User: The target is an XRE family transcriptional regulator from Syntrophothermus, possibly just one domain of it.

Target sequence: MQLDLKALGRRIREQRQKLGLSRSQLAEIIGVSDYYVGQLERGERVMSLAVFMRFVFCLRVSPDYLLTGAQNDNILSVGDPGHTHYFASSKPDPELTELLARCSSQELELIKEIVKLLLAYTSAQSLR

Starting antibody Fv, numbered sequentially along each chain: VH: EVQLVESGGGLVQPKGSLKLSCAASGFTFSIYLMNWVRQAPGKGLEWVARILGGDPDGATYYADSVKDRFTISRDDSQSMLYLQMNNLKTEDTAMYYCVRTLLLFSPNFFASYFDYWGQGTLVTVSA VL: DIQMTQSTSSLSASLGDRVTISCRASQDIGNKLNWYQQKPDGTVKVLIYYTSNLQSGVPSRFSGSGSGTDYSLTISNLEQEDIATYFCQQLSLKSSTFGGGTKLEIK

A model of the two together, with the target as the first chain:
């Protein structure tokens, strides 16, 4: 199977935008130039493994998702300080679990959007 | 053990040139952001330049006080950091430190800081 | 450019004291503030990163706080080895600025 650099770059851009980050803000976290981020998002460059892992840590997505688009919500646990949360299915807060169990489908969708917005806001605040 | 060892300092006249070197060992040099920081006698710390790591084209950034006169570069195959200093001025007299930046990816925040410092090399610019 | 100001350039205190060193940024730096210690022999190490996070191996009597433009380093129960100059720093991808430093001496 051949690596699809345009699809990889598109997934990076989509995850950056979900977090509400500009290219310059992502570049700041990753420690690369914003020009290089632009090249990567357009599929014009192949990044080193070191840089790739910085995107994994920053964007909080699995390596498999970035490389292939495949997503598995219940399998990957990365033992690095920056990654355990988005892969973990093992220990949600019991009170939160109980509250979520009482929600309708519509309420759960709203809660998911609120959580996404909160995570994007808090990530943007730490960048300044 | 991480080590950063500066060399190449010395006495030079105004408008002269000097090239500093930093030999790095004990870590994978190529993936780290590297810096030069200087301290004039009896004064505080002043950041001078940075070169990015892991980026194939190695972007560089400079303090305004040295822009267009100093050039930071690296040789990842030799684990060496360099600072080419041209058109030197008396105010460039300082101890020059080789410094590593750590990028930290935490669940709650992202941070960067200077986690390892060399011993420094002295540059004296005097007529 | 962001300016970092340590208004106190020199501070004297007694062993066992609590001392606080202040640092002010010319604009909001979003808690991206680090503290460094320079010993009299010139060696430099990081104490605190991202306002309040203690570097591994640094004694717990050091702590950091602040937000926006105003930050501080506190040393509780001052010890002889704490004789040093303390620098605050803001760091971004394109730049870094240090405060002027605060030299701490024991009476």
């Amino acid at each position: 199977m051949q690596l699809d650099l345009k699809a990889l770059g598109r997934r990076i851009r989509e995850q950056r935008q979900k977090l509400g980050l500009s290219r310059s803000q992502l570049a700041e976290i990753i420690g690369v130039s914003d020009y290089y981020v632009g090249q990567l998002e357009r599929g014009e460059r192949v990044m080193s493994l070191a840089v790739f892992m910085r995107f994994v840590f920053c964007l909080r997505v699995s390596p498999d998702y970035l490389l292939t688009g495949a997503q598995n919500d219940n399998i990957l646990s990365v033992g690095d300080p920056g990654h355990t949360h988005y892969f973990a299915s093992s220990k949600p807060d019991p009170e939160l679990t109980e509250l979520l169990a009482r929600c309708s489908s519509q309420e759960l969708e709203l809660i998911k959007e609120i959580v996404k917005l909160l995570l994007a806001y808090t990530s943007a605040q730490s960048l300044r | 053990e991480v080590q950063l060892v500066e060399s190449g300092g010395g006495l030079v006249q105004p408008k002269g040139s000097l090239k500093l070197s930093c030999a790095a060992s004990g870590f994978t040099f190529s993936i780290y952001l590297m810096n030069w920081v200087r301290q004039a006698p009896g004064k505080g710390l002043e950041w001078v330049a940075r070169i990015l790591g892991g980026d194939p084209d190695g972007a560089t950034y400079y303090a305004d006080s040295v822009k267009d006169r100093f050039t930071i570069s690296r040789d990842d195959s030799q684990s060496m950091l360099y600072l080419q200093m041209n058109n030197l001025k008396t105010e460039d007299t300082a101890m020059y430190y080789c410094v590593r930046t750590l990028l930290l990816f935490s669940p709650n925040f992202f941070a960067s800081y200077f986690d390892y410092w060399g011993q420094g090399t002295l540059v004296t610019v005097s007529a | 450019d962001i300016q970092m100001t340590q208004s106190t350039s020199s501070l004297s205190a007694s062993l066992g004291d609590r001392v606080t060193i202040s640092c002010r940024a010319s604009q909001d730096i979003g808690n991206k503030l680090n503290w460094y210690q320079q010993k009299p022999d010139g060696t430099v190490k990081v104490l605190i990163y991202y306002t309040s996070n203690l570097q591994s191996g640094v004694p717990s009597r050091f702590s950091g706080s602040g937000s926006g433009t105003d930050y501080s380093l506190t040393i509780s129960n001052l010890e002889q080895e704490d004789i040093a100059t303390y620098f605050c720093q803001q760091l971004s991808l394109k730049s870094s600025t240090f405060g002027g430093g605060t030299k701490l001496e024991i009476k």

Model: Every structure and outcome here is predicted, and none is measured.

User: Against the starting design as reference, rate heavy L33N plus G54D as positive, negative or null for predicted affinity.

Model: Positive, most likely. Leu33 in CDR-H1 and Gly54 in CDR-H2 only graze the target. Asn33 now hydrogen-bonds to the backbone of target Gly31, while Asp54 bonds to target Ser48 and rests against Val51. Heavy Gly53 loses its backbone bond to target Arg54, but heavy Asp55 gains a bond to target Ser33. The new polar pairings plausibly explain the gain, and this variant becomes the reference.

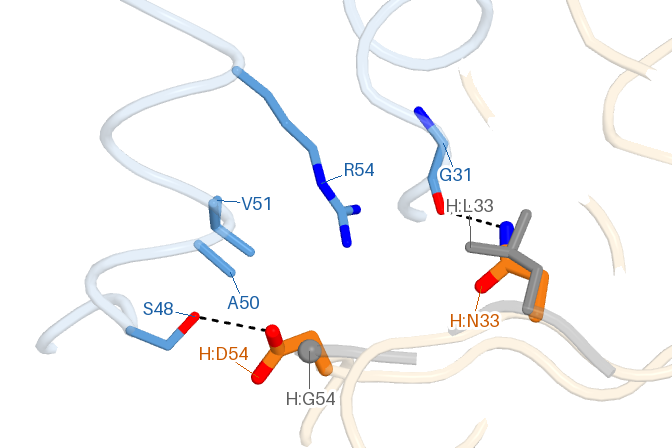
Heavy L33N and G54D near target Gly31, Ser48 and Val51, with old side chains gray, new ones orange and target residues blue. Each close-up shows one of several predicted models, with close polar atoms joined by dashes; some don't hold up in repeat predictions, and the text doesn't count them.

User: Is heavy D54I and P107W with light Y50D worth pursuing for predicted binding?

Model: No, it is predicted to bind far worse. Ile54 lies against target Ala50, Val51 and Arg54 but cannot hydrogen-bond to Ser48. Trp107 in CDR-H3 loses proline's backbone bond to target Arg60, and light Asp50 in CDR-L2 drops a marginal contact. CDR-H1 also loses its bonds, so the added hydrophobic packing seems poor compensation.

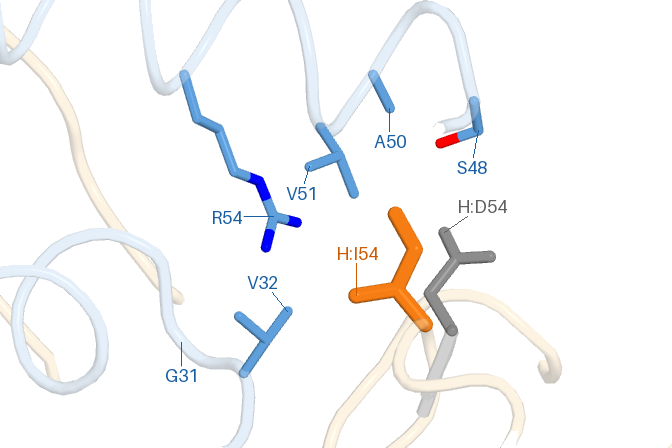
Heavy D54I near target Ser48, Val51 and Arg54, with the old binder laid onto the new pose.

User: If heavy I31E, N108R and A111D were the only differences from the reference, would predicted binding remain the same?

Model: No, it would decrease. Glu31 in CDR-H1 keeps the backbone bond to target Arg54 but no longer leans on Ala50. In CDR-H3, Arg108 gives up asparagine's contact with target Arg128, perhaps through charge repulsion, and position 111 stays unengaged. None of the new charges finds a partner.

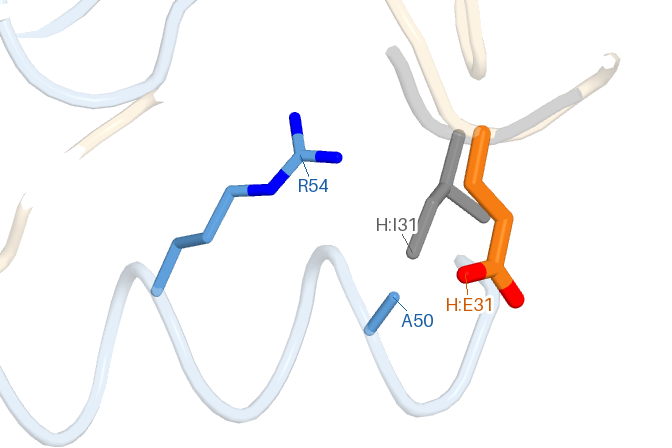
Heavy I31E beside target Ala50 and Arg54.

User: How does heavy F109E and F110I with light G30D rate for affinity?

Model: Strongly negative, the predictions say. Phe110 in CDR-H3 touches target Ile29 and Cys58 and makes a backbone bond to Ser126; the smaller Ile110 retains only Ile29. Heavy Glu109 and light Asp30, in CDR-L1, lose faint contacts. The missing ring at 110 is a plausible cause, though not isolated.

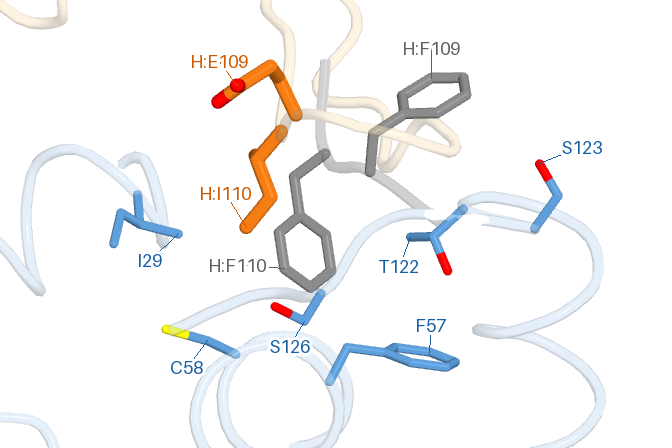
Heavy F109E and F110I near target Ile29, Cys58 and Ser126.

User: Is heavy L52A and L103M with light L93I worth pursuing?

Model: No, predicted binding is much weaker, and no reliable pose emerges. In the reference, heavy Leu52 covers target Val32 and Ser33, heavy Leu103 meets target Arg54, and light Leu93 in CDR-L3 sits on target Glu28 and Gly31. Shrinking or reshaping these leucines may spoil the fit.

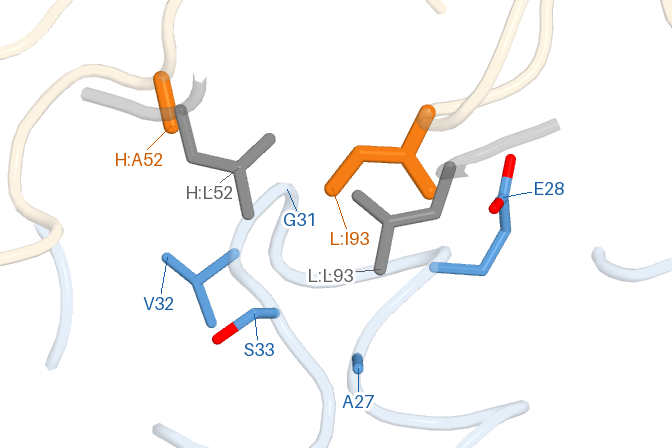
Light L93I and heavy L52A near target Glu28, Gly31, Val32 and Ser33.

User: With only heavy N33T and D55L, would predicted binding hold steady?

Model: No, it would fall sharply, leaving the pose uncertain. Asp55 bonds to both the backbone and side chain of target Ser33, which leucine's side chain cannot do. The shorter Thr33 may also fail to reach target Gly31.

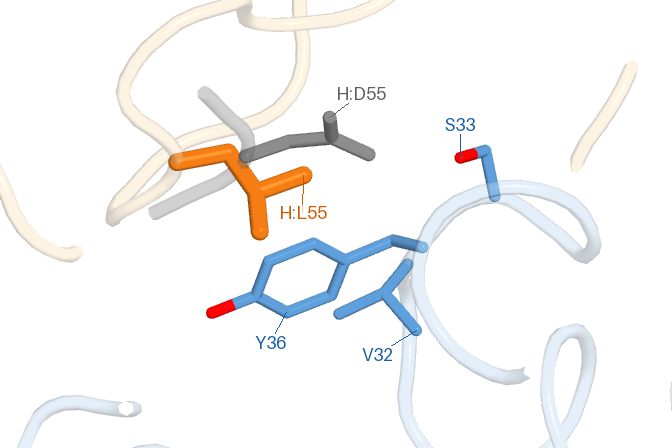
Heavy D55L beside target Val32, Ser33 and Tyr36.

User: Rate heavy P56R and P107G with light L93A for affinity.

Model: Very negative, most likely, with no dependable pose. In the reference, heavy Pro56 rests on target Tyr36 and Arg45, and heavy Pro107 bonds through its backbone to target Arg60. Removing prolines may loosen both loops, arginine may repel Arg45, and light Ala93 offers less packing surface.

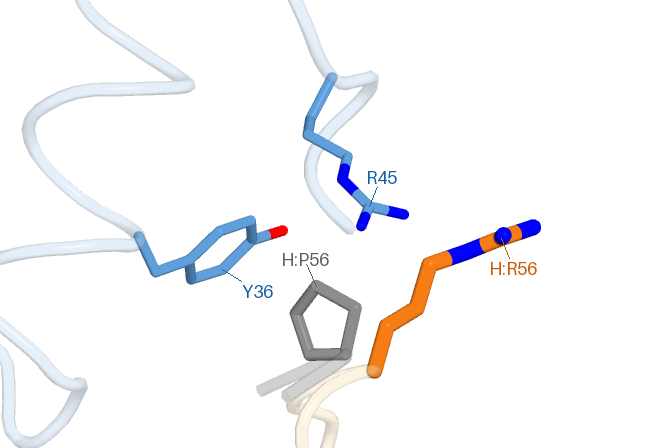
Heavy P56R near target Tyr36 and Arg45, with the variant laid onto the earlier design's pose.

User: Is heavy D55E and F105I with light Y50D worth pursuing?

Model: Yes, it is predicted to bind better and becomes the reference. The longer Glu55 preserves the bonds to target Ser33 and the packing on Tyr36. Ile105 in CDR-H3 keeps target Arg54 and Phe57 but releases Ile29, and light Asp50 makes no lasting contact. Heavy Asp54 gains a salt bridge to target Arg54 and heavy Pro107 settles on target Phe57, while heavy Ile31 leaves target Ala50. The gain may come from this resettling.

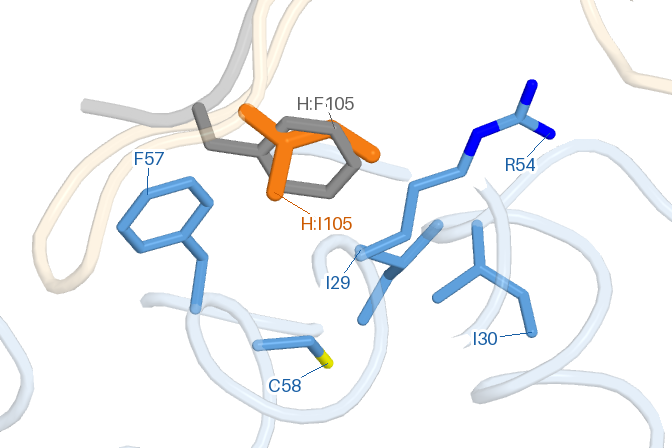
Heavy F105I beside target Ile29, Arg54 and Phe57.

User: If heavy P56Y, P107Y and light G30H were the only differences, would predicted binding stay the same?

Model: No, it would drop steeply, and the pose cannot be trusted. The prolines' contacts with target Tyr36, Arg45 and Phe57 may depend on their compact, rigid rings. Light Gly30 only brushes the target, and histidine's share of the loss is unknown.

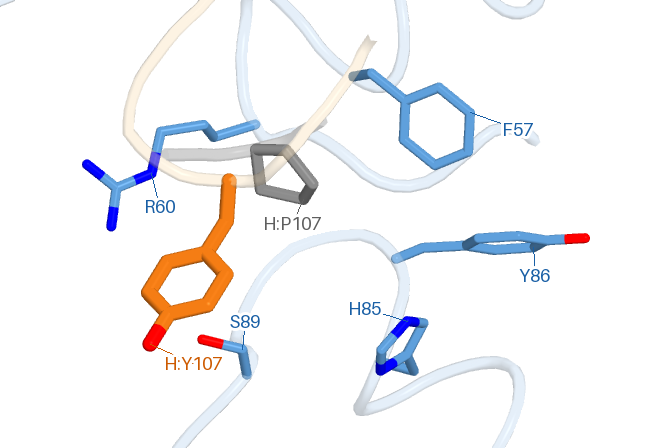
Heavy P107Y near target Phe57 and Arg60, with the variant laid onto the earlier design's pose.

User: Is heavy E55L plus F110W positive, negative or null?

Model: Strongly negative for predicted affinity. Trp110 keeps target Ile29 and Ser126, trades Ser123 for Glu28 and Leu127, and bonds to the Ser126 backbone. Leu55, however, lets go of target Ser33 and Tyr36. That loss probably dominates, even though heavy Asp57 picks up a bond to Ser33.

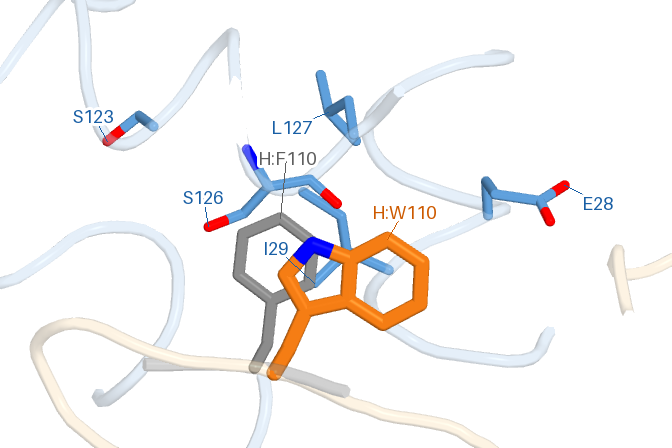
Heavy F110W among target Glu28, Ile29, Ser126 and Leu127.

User: Does heavy L52N, A59H and N108Y merit pursuing?

Model: No, it is expected to bind worse. In CDR-H2, Asn52 only skims target Val32 and Ser33, where leucine sits snugly, although His59 now presses on Ser33. Tyr108 loses the hydrogen bond that Asn108 makes to target Arg60 in this reference. Either loss could matter.

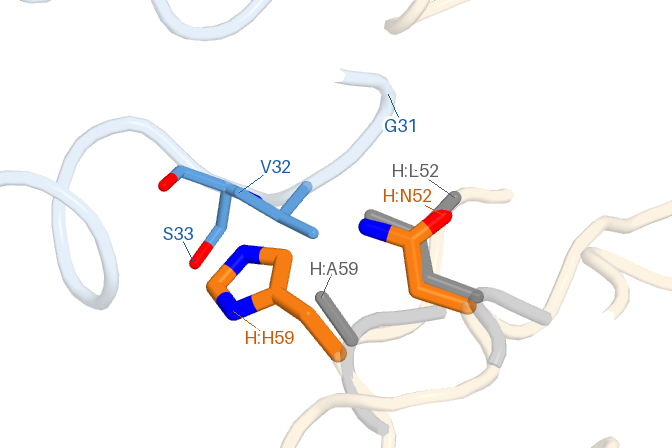
Heavy L52N and A59H near target Gly31, Val32 and Ser33.

User: Would heavy E55N and S106V leave predicted binding unchanged?

Model: No, it would decrease. Asn55 stays against target Tyr36 but loses the Ser33 bonds, suggesting that a neutral amide is a poor substitute for a carboxylate here. Val106 in CDR-H3, like serine, hardly reaches target Phe57.

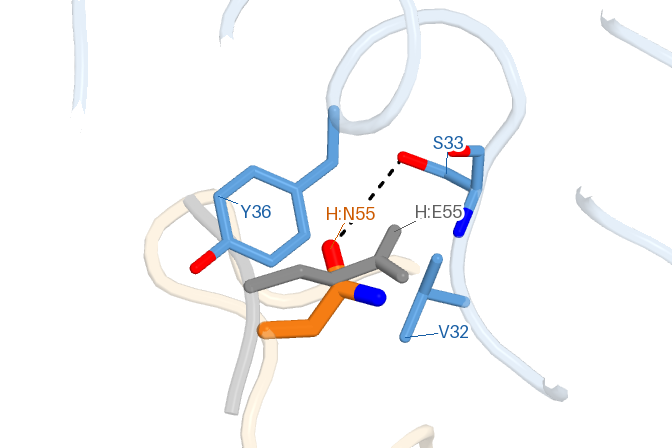
Heavy E55N beside target Ser33 and Tyr36.

User: Rate heavy E55D plus I105F for affinity.

Model: Strongly negative, most likely. Asp55 keeps the bonds to target Ser33, and Phe105 adds target Ile29 and Ile30, so the contacts do not explain the drop. These reversions leave light Asp50 in place, implying that the reference owes its advantage to heavy Glu55, Ile105 or both.

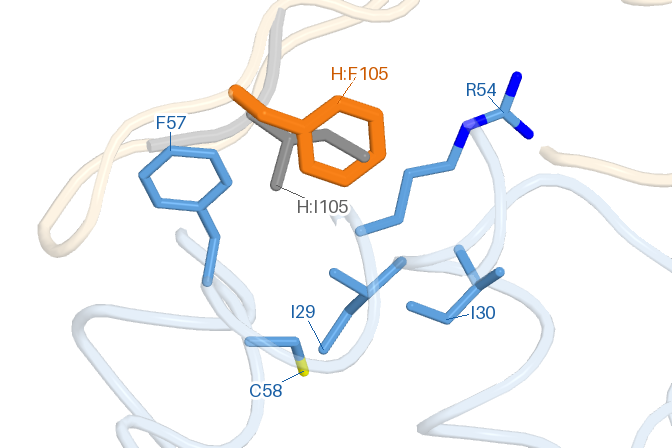
Heavy I105F among target Ile29, Ile30, Arg54 and Phe57.

User: Is heavy F110M with light S92D and L93I worth pursuing?

Model: No, it is predicted to bind far worse. Heavy Met110 holds target Ile29 and reaches Cys58 but loses Ser123 and Ser126. Light Asp92 brings a negative charge close to target Glu28, and light Ile93 keeps target Glu28 and Gly31 but loses Ala27. Repulsion and thinner packing may both contribute.

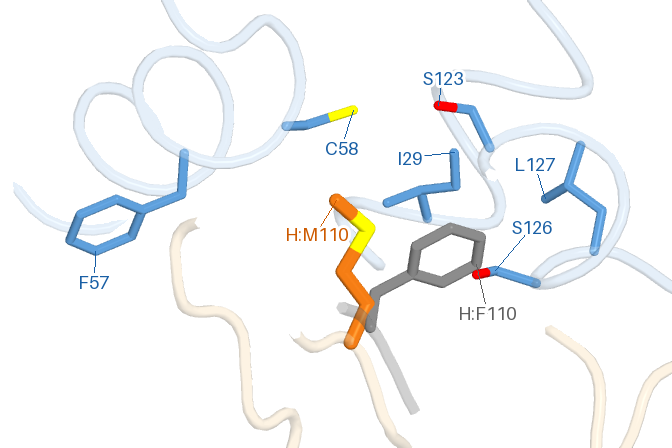
Heavy F110M near target Ile29, Cys58, Ser123 and Ser126.

User: If heavy N33F and E55D were the only differences, would predicted binding hold?

Model: No, it would decrease greatly. Phe33 lies on target Gly31 but cannot supply asparagine's hydrogen bond. Asp55 keeps only the backbone bond to target Ser33 and leaves Tyr36, and heavy Leu52 also slips off Ser33. The bulky ring may disturb this whole patch.

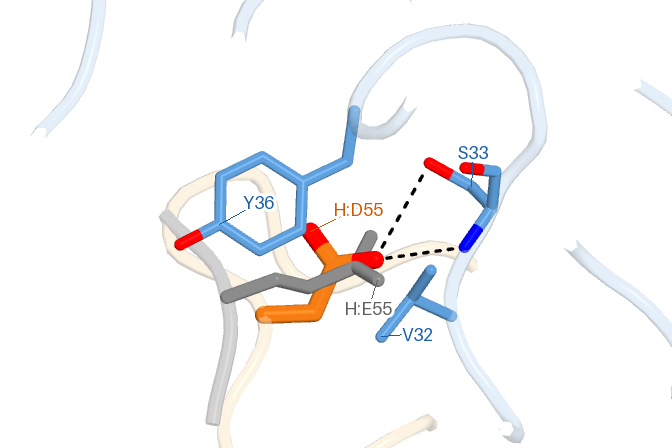
Heavy E55D beside target Val32, Ser33 and Tyr36.

User: How does heavy L103A plus S106L rate?

Model: Negative for predicted affinity. Leu103 in CDR-H3 rests on target Gly31 in this reference, and alanine appears too short to reach it. Leu106 remains at the fringe of target Phe57, adding little.

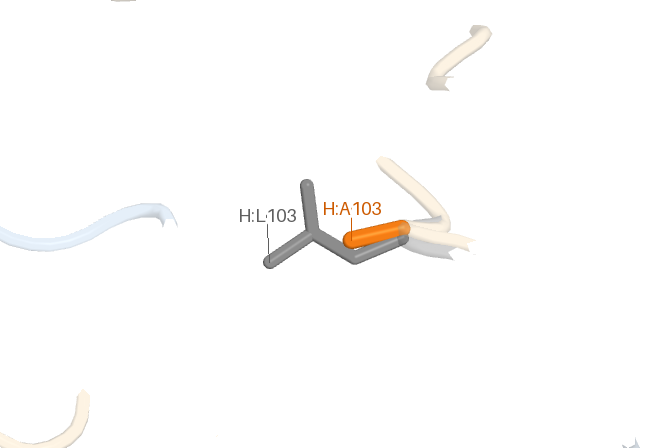
Heavy L103A, with the old binder laid onto the new pose and no target residue close enough to draw.

User: Is heavy E55D, L103Q and S106D worth pursuing?

Model: No, modelled binding is weaker. Gln103 bonds to the backbone of target Glu28 and Ile29 and touches Ile30 and Gly31, while Asp55 keeps its contacts. But Asp106 has no steady partner, and heavy Asp54 loses its salt bridge to target Arg54. That loss may outweigh glutamine's new bonds, although heavy Asp57 gains a bridge to target Arg45.

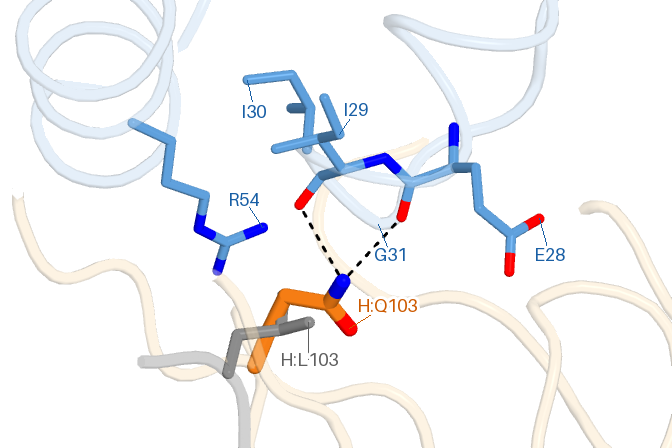
Heavy L103Q among target Glu28, Ile29, Ile30 and Gly31.

User: Which design is best overall, and what does this target want?

Model: The best carries heavy L33N, G54D, D55E and F105I with light Y50D. It is predicted to bind better than the start, with a confidently modelled interface.

Final sequence: VH: EVQLVESGGGLVQPKGSLKLSCAASGFTFSIYNMNWVRQAPGKGLEWVARILGDEPDGATYYADSVKDRFTISRDDSQSMLYLQMNNLKTEDTAMYYCVRTLLLISPNFFASYFDYWGQGTLVTVSA VL: DIQMTQSTSSLSASLGDRVTISCRASQDIGNKLNWYQQKPDGTVKVLIYDTSNLQSGVPSRFSGSGSGTDYSLTISNLEQEDIATYFCQQLSLKSSTFGGGTKLEIK

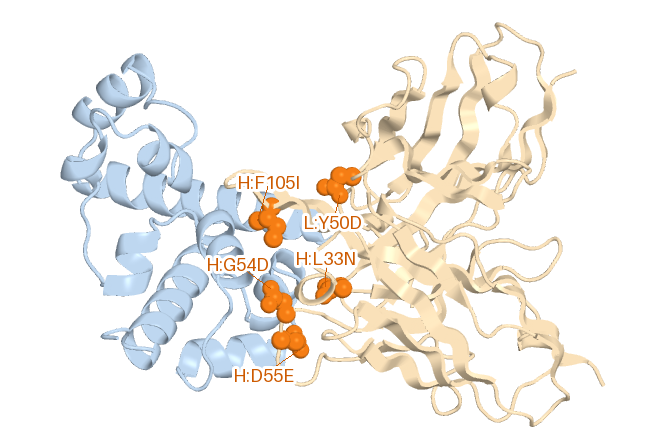
The whole final complex, with the target pale blue, the binder pale orange and side chains that differ from the start as orange spheres.

Model: The predictions favor well-placed polar groups on the heavy chain: Asn33 for the backbone of target Gly31, Asp54 for target Ser48 and Arg54, Glu55 for target Ser33, and Asn108 for target Arg60.

Around these they favor close-fitting nonpolar side chains: heavy Leu52 on target Val32, Leu103 on target Gly31, Ile105 on target Arg54 and Phe57, Phe110 on target Ile29, and light Leu93 on target Ala27, Glu28 and Gly31. Heavy Pro56 and Pro107 appear worth keeping against target Tyr36 and Phe57.

They disfavor hydrophobic replacements at heavy 33, 54 and 55, trimmed leucines, and an acid next to target Glu28. Because the mutations come in groups, these preferences are inferences, and extra contacts alone do not guarantee better predicted binding.